Fitting a minibinder to an Amylolactobacillus acetyltransferase

How can one small helical protein satisfy both charged and greasy surfaces? This site on an Amylolactobacillus acetyltransferase sets a loop rich in glutamate beside a stretch of aromatic and aliphatic side chains, and a binder must cover them without burying unpaired charges. Every structure and outcome here is computed, and none comes from a binding measurement.

Target sequence: MKLETKRTYLRKFVESDVTQIFKWGQNPVYKRTAGFSNIKDKYQAKQAIAQYMARPLSFAVVLKETDEVIGVVELSNRGEEQESGLLATKELGLMLDQAYWGQHIMSEVLPLIIDFARDELHLTELWAGVYPDNKASKNLLLKFHFEYKYQVDYSVMYQFADYQEDYYRLKLN

Starting binder, 64 residues: MREEVLRELAELLQQYDRGEATLEEIYAFLRRIRKNTDDEDLYDIARAFVRKFLERRRNKEVVR

The two are predicted to dock like this:
């Protein structure tokens, strides 16, 4: 299955994407909105791109018109043990370059990912954690029929002052 | 009851970070929650705690 929309396509990360990863890692807006890691220097950027390249379901969102990498889509494991019953489910992560906000790009991308998860990966559920004040992401998820499930308050862990995520689920079958 | 279980888990995770507990003890705690709770969300929430904690620790080791 090709992973493309009218304006974008998804592909695996390559080493040359390190420049964009570094740029995003130096702008705190992406940590505040999407949990994107701070990246202090080029050595950290090189380690980060290697991790993105190694993850099997980590994709660059590329704008067809300019061939510019403008976002990240990831599907990550929700459990590591067979007995957990979670191997047929994934957690969705999305990030879009701020220059492209408000243009409905993720509205085009998300249904593509949903179809990929259902038809190619045969997943039964998609999950997403969203910061409580991220109304744009919540509205996007609700538009595509994700349902609120619960909030997790991570602030009870040492070093996570005032850190909560609202979790949403989409049943795929 | 959720608050008490998650507080105990947070303490266990802190013990692990200090070298005073093992990964096996953390997974045993999760198994006890799964086997003993009628609250379907509690197990999912507890696993989210553990997953997020371990991912953060792993990232610290990679970014040095």
């Amino acid at each position: 299955m090709k992973l493309e929309t009218k304006r974008t396509y998804l592909r695996k990360f390559v080493e040359s994407d390190v420049t964009q990863i570094f740029k995003w890692g130096q702008n705190p807006v992406y940590k505040r909105t999407a949990g994107f890691s701070n990246i202090k220097d080029k050595y950290q950027a090189k380690q980060a791109i290697a991790q993105y390249m190694a993850r099997p379901l980590s994709f660059a969102v590329v704008l067809k018109e300019t061939d510019e990498v403008i976002g990240v889509v990831e599907l990550s494991n929700r459990g590591e043990e067979q007995e957990s019953g979670l191997l047929a489910t994934k957690e969705l992560g999305l990030m879009l370059d701020q220059a492209y906000w408000g243009q409905h790009i993720m509205s085009e991308v998300l249904p593509l990912i949903i179809d990929f998860a259902r038809d190619e990966l045969h997943l039964t559920e998609l999950w997403a954690g969203v910061y409580p004040d991220n109304k744009a992401s919540k509205n996007l998820l609700l538009k595509f029929h994700f349902e609120y499930k619960y909030q997790v308050d991570y602030s009870v862990m040492y070093q996570f002052a005032d850190y909560q995520e609202d979790y949403y689920r989409l049943k795929l079958n | 009851m959720r608050e008490e279980v998650l507080r105990e888990l947070a303490e266990l995770l802190q013990q692990y970070d200090r070298g005073e507990a093992t990964l096996e003890e953390i997974y045993a705690f999760l198994r006890r929650i799964r086997k003993n709770t009628d609250d379907e969300d509690l197990y999912d929430i507890a696993r989210a705690f553990v997953r997020k904690f371990l991912e953060r620790r792993r990232n610290k080791e990679v970014v040095r």

Each mutant is built on the baseline, the best design so far, and compared with it.

1. What does p.Arg47Tyr/p.Arg51Lys/p.Phe53Tyr do in the binder's third helix? Prediction: the mutant is expected to be a stronger binder and becomes the baseline. Arg47 touched target Leu86 and hydrogen-bonded to the Arg78 backbone; Tyr47 lies across target Gly79, Ser84 and Leu86 and bonds to the Glu80 backbone. Lys51 trades a salt bridge with target Glu91 for contacts with Asn77 and Arg78, while Tyr53 stays against target Met157. Broader loop coverage may help, but no substitution is isolated.

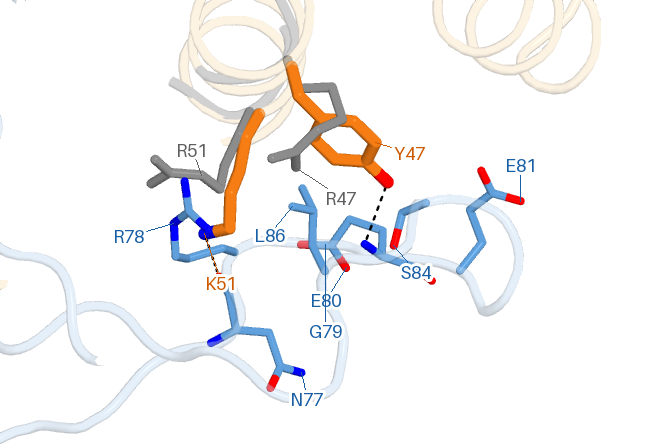
p.Arg47Tyr and p.Arg51Lys beside target Asn77 to Glu81, Ser84 and Leu86, with old side chains gray, new ones orange and target residues blue. These views use one predicted model apiece and draw its polar contacts as dashes; the description keeps to bonds found in a majority of the models.

2. Does a charge reversal in the first helix, p.Glu3Arg, matter? Prediction: it is neutral, and the baseline stays. Neither side chain makes lasting contact with the target.

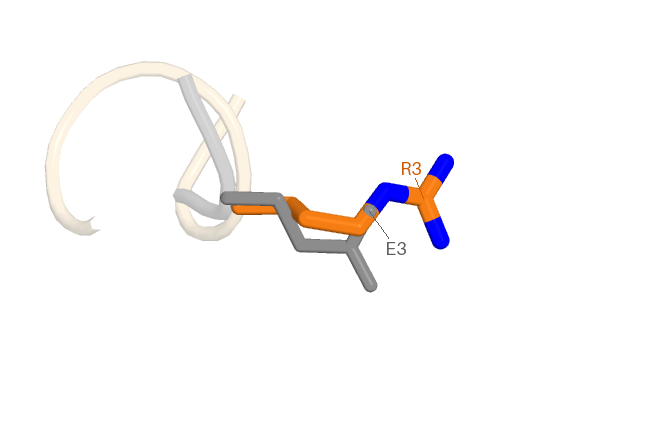
p.Glu3Arg, with no target residue near enough to draw.

3. What follows from p.Phe49Leu in the third helix? Prediction: the substitution is beneficial and is carried forward. Leucine meets the same target residues as phenylalanine: Val152, Tyr154, Val156 and Met157. Binder Leu13 now also reaches Met157, although binder Arg31 loses its salt bridge to target Glu81. The smaller side chain may let neighbouring helices settle closer to this hydrophobic patch.

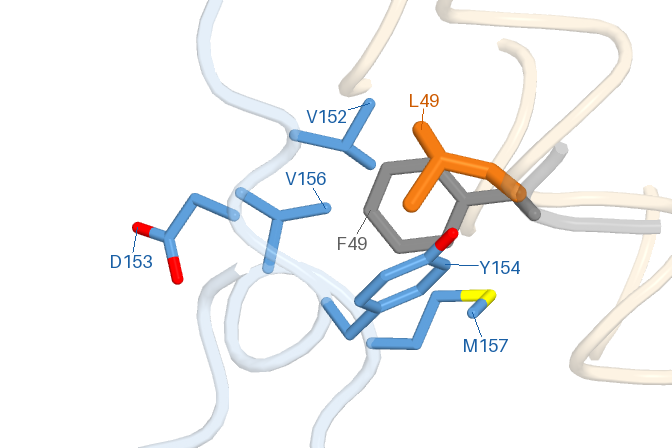
p.Phe49Leu beside target Val152, Tyr154, Val156 and Met157.

4. How does p.Tyr27Asn/p.Tyr47Lys/p.Leu49Arg fare? Prediction: it comes out far behind, with no reliable binding pose, and is dropped. Tyr27, in the second helix, only grazed the target, but Tyr47 covered its loop and Leu49 its hydrophobic patch. Putting charges at both packing positions is a plausible cause.

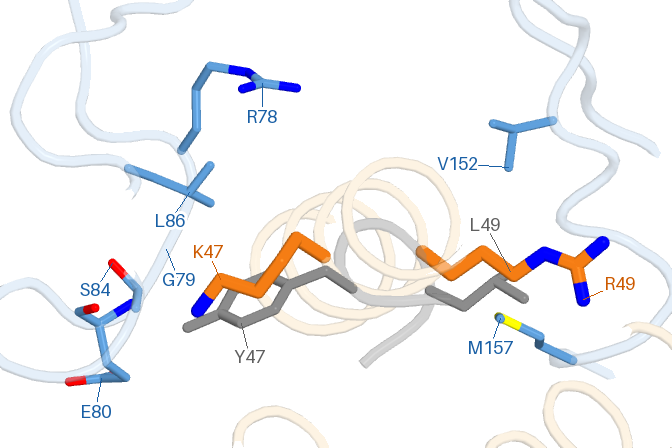
p.Tyr47Lys and p.Leu49Arg near target Gly79, Ser84, Leu86, Val152 and Met157.

5. What about p.Asp44Trp/p.Ile45Leu, adjacent in the third helix? Prediction: the pair is strongly deleterious, leaving no credible complex, so the baseline stands. Asp44 paired with target Arg78 and touched Tyr150, while Ile45 rested on target Tyr150 and Val152. Tryptophan may be too bulky here, or leucine the wrong shape.

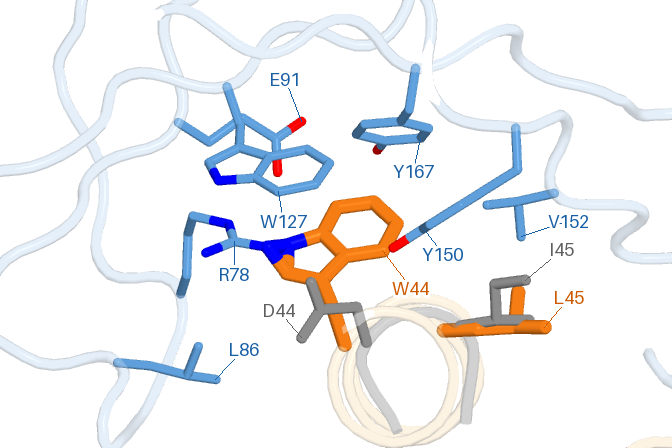
p.Asp44Trp and p.Ile45Leu near target Arg78, Trp127, Tyr150 and Val152.

6. Where does p.Ile45Tyr/p.Lys51Thr/p.Lys52Met lead? Prediction: this mutant is expected to be a much weaker binder, cannot be placed with confidence, and is discarded. It removes salt bridges from Lys51 to target Glu80 and from Lys52 to target Glu165, and puts a large ring where Ile45 met target Tyr150 and Val152. Any of these could contribute.

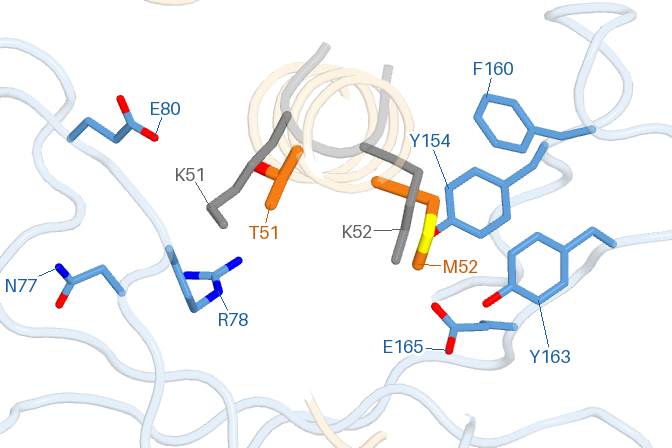
p.Lys51Thr and p.Lys52Met near target Glu80, Tyr154, Tyr163 and Glu165.

7. What is the effect of p.Tyr43Phe/p.Asp44Ser/p.Lys51Gln, all in the third helix? Prediction: the mutant falls far behind and is set aside. Phe43 still touches target Ser84 but loses tyrosine's hydrogen bond to that backbone and its contact with Leu86. Ser44 offers target Arg78 a hydrogen bond in place of a salt bridge, and Gln51 only brushes the former partner of Lys51, target Glu80. Several polar links weaken together, which may explain the drop.

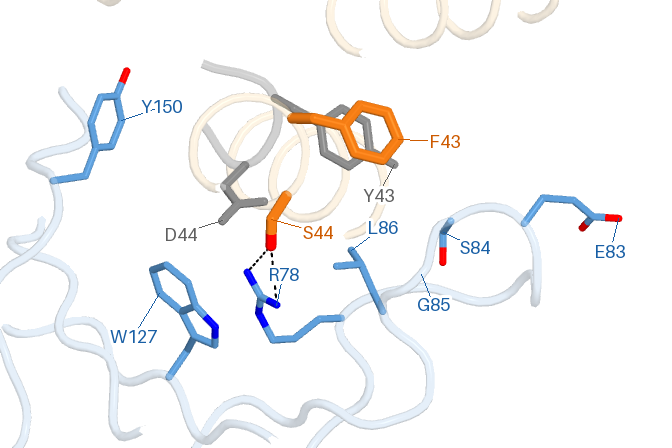
p.Tyr43Phe and p.Asp44Ser beside target Arg78, Ser84, Leu86 and Tyr150.

8. How does p.Ala10Gly/p.Arg34Lys/p.Lys52Tyr, one substitution per helix, compare? Prediction: a weaker binder is expected, so the baseline holds. Tyr52 lies among target Tyr154, Tyr158 and Tyr163, but gives up lysine's salt bridge to Glu165 and hydrogen bond to Tyr163. Lys34 shifts a hydrogen bond from the backbone of target Glu83 to that of Ser84. Position 10 hardly meets the target either way, though glycine can loosen a helix.

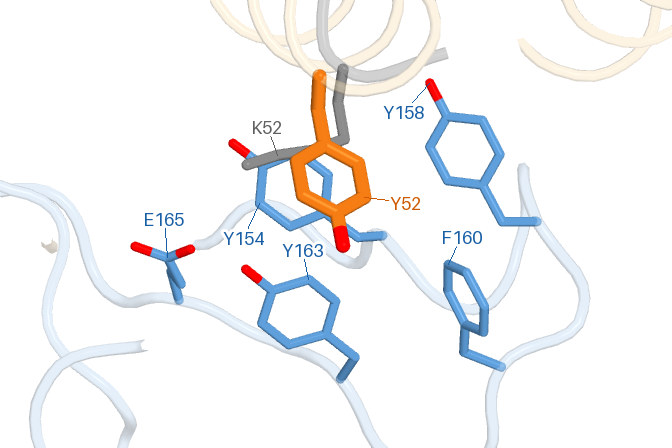
p.Lys52Tyr among target Tyr154, Tyr158, Phe160, Tyr163 and Glu165.

9. What does p.Gln14Glu/p.Tyr47Trp bring? Prediction: it comes out ahead and becomes the baseline. Trp47 gives up tyrosine's backbone hydrogen bond but spreads over target Gly79, Glu80, Glu81, Ser84 and Leu86. In the first helix, Glu14 reaches target Tyr158, whereas glutamine had no regular partner. The larger ring probably suits the loop, though either substitution could supply the gain.

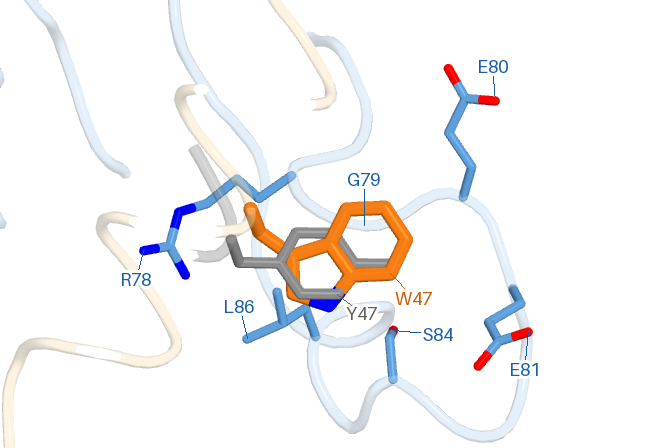
p.Tyr47Trp against target Gly79, Glu80, Glu81, Ser84 and Leu86.

10. Does side-chain branching matter in p.Leu49Ile? Prediction: the swap is neutral, and leucine stays. Isoleucine keeps target Tyr154 and Met157 and exchanges Val156 for Val152, suggesting that the patch accepts either shape.

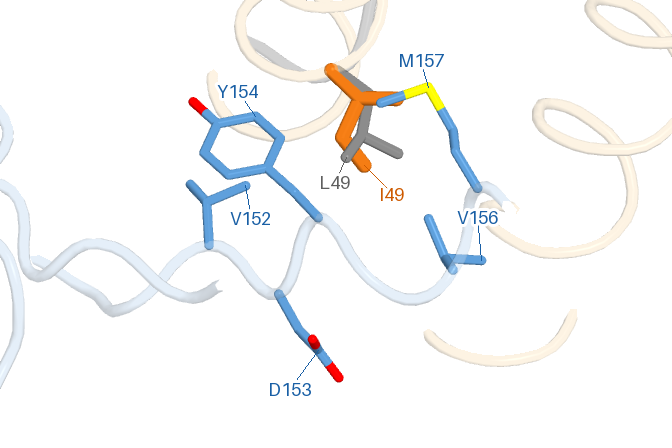
p.Leu49Ile beside target Val152, Tyr154, Val156 and Met157.

11. How does p.Glu3Arg behave on this baseline? Prediction: it comes out level and is not kept. Position 3 again has no steady partner on the target.

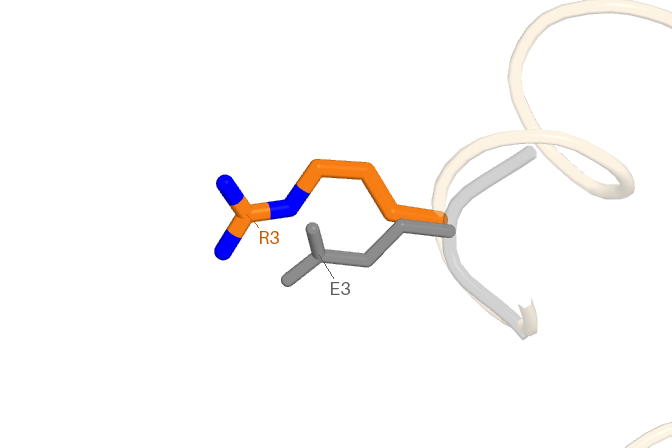
p.Glu3Arg, with no target residue within drawing range.

12. What happens with p.Glu24Lys in the second helix? Prediction: no real change is expected, and the baseline remains. Glu24 sits near the like-charged target Glu81; lysine removes that pairing but forms no lasting contact. Any repulsion there seems to cost little.

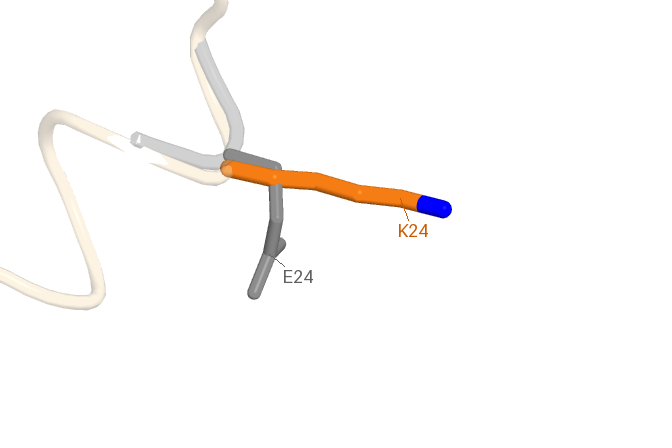
p.Glu24Lys, with no target residue close enough to show.

13. And p.Arg7Glu/p.Asp44Leu/p.Trp47Tyr? Prediction: the combination is deleterious and is not adopted. Tyr47 regains its hydrogen bond to the target Glu80 backbone but loses Glu81. Leu44 leaves target Arg78 to lie against Trp127 and Tyr150. In the first helix, Glu7 loses arginine's faint contact with target Val156, and Ala10 also leaves the interface. This mutant alone cannot apportion the loss.

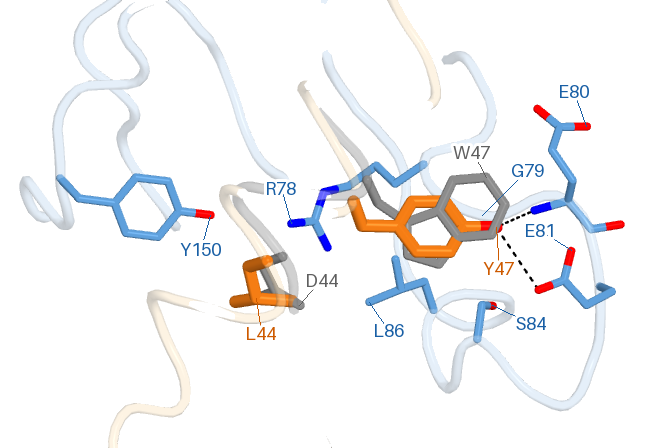
p.Trp47Tyr and p.Asp44Leu near target Arg78, Glu80, Glu81, Leu86 and Tyr150.

14. What of p.Glu3Arg/p.Glu24Lys/p.Asp44Leu? Prediction: the mutant is neutral, leaving the baseline in place. Arg3 and Lys24, each neutral alone, find no steady partners. Leu44 again replaces the salt bridge to target Arg78 with packing against Trp127 and Tyr150, apparently an even trade, although binder Tyr43 loses some packing. That points to position 7 or 47 for the previous mutant's loss.

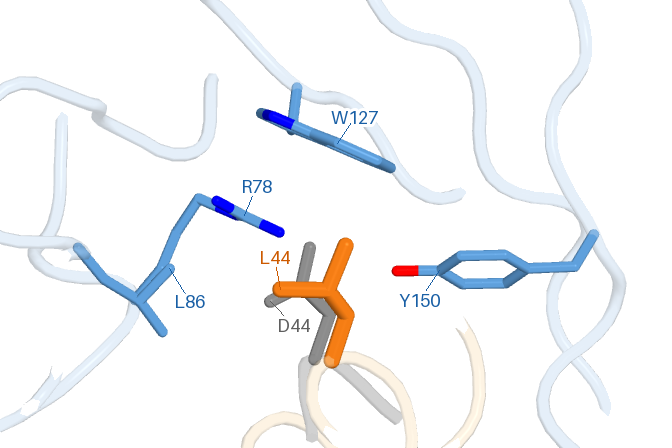
p.Asp44Leu among target Arg78, Leu86, Trp127 and Tyr150.

15. What results from p.Glu14Arg/p.Tyr43Arg/p.Arg56Leu? Prediction: a far weaker binder is expected, with no dependable pose, and it is dropped. Glu14 touched target Tyr158, Tyr43 held target Ser84 and Leu86, and Arg56, late in the third helix, bonded to the target Gln159 backbone beside Phe160. Disturbing both sides of the site at once may be too much.

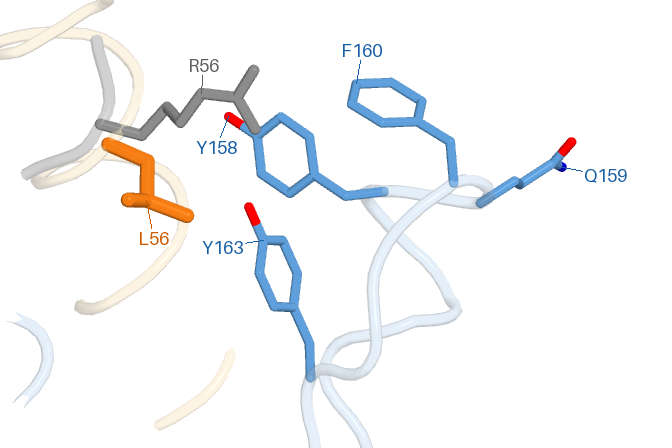
p.Arg56Leu near target Tyr158, Gln159, Phe160 and Tyr163.

16. How does p.Tyr43Ile/p.Asp44Glu/p.Lys52Phe perform? Prediction: it is strongly deleterious, and the baseline stands. Glu44 keeps the salt bridge to target Arg78 and adds a hydrogen bond to Tyr150, but Ile43 loses hold of the target loop. Phe52 nestles among target aromatics without lysine's bonds to Tyr163 and Glu165. The extra packing seemingly cannot offset those losses.

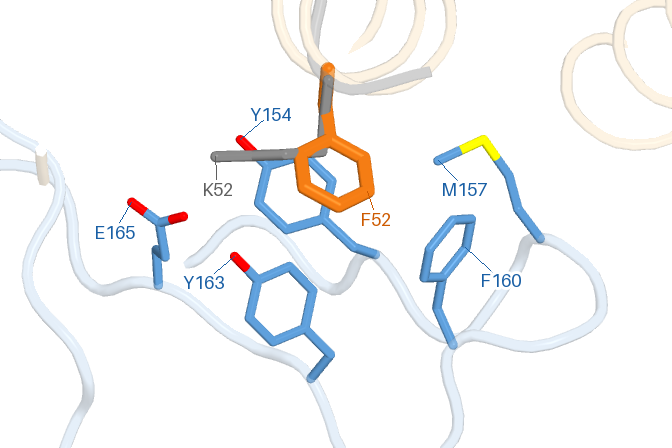
p.Lys52Phe among target Tyr154, Met157, Phe160, Tyr163 and Glu165.

The best design overall is mutant 9, predicted to be a much stronger binder than the start, with a confidently modelled interface. It carries p.Gln14Glu/p.Arg47Trp/p.Phe49Leu/p.Arg51Lys/p.Phe53Tyr.

Final binder: MREEVLRELAELLEQYDRGEATLEEIYAFLRRIRKNTDDEDLYDIAWALVKKYLERRRNKEVVR

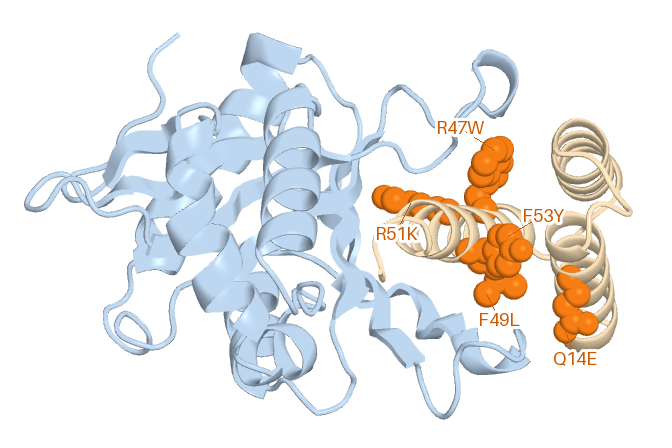
The final complex, with the target pale blue, the binder pale orange and side chains that differ from the start as orange spheres.

So what does this target want? The predictions favor an interface carried by the binder's third helix: a broad aromatic at 47 over the target's Gly79 to Leu86 loop, and a medium aliphatic, leucine or isoleucine, at 49 against target Tyr154 and Met157. Binder position 44 accepts aspartate for target Arg78 or leucine for target Trp127 and Tyr150.

They also favor keeping binder Tyr43 for its bond to the target Ser84 backbone, Ile45 against target Tyr150 and Val152, Lys51 near target glutamates, Lys52 for target Tyr163 and Glu165, and Arg56 beside target Phe160, though all were changed only in combination. With the same caveat, they argue against charges at binder positions 47 and 49, large rings at 44 and 45, and trading Lys52 for an uncharged side chain. Reversing the charge at binder position 3 or 24 brings no predicted gain.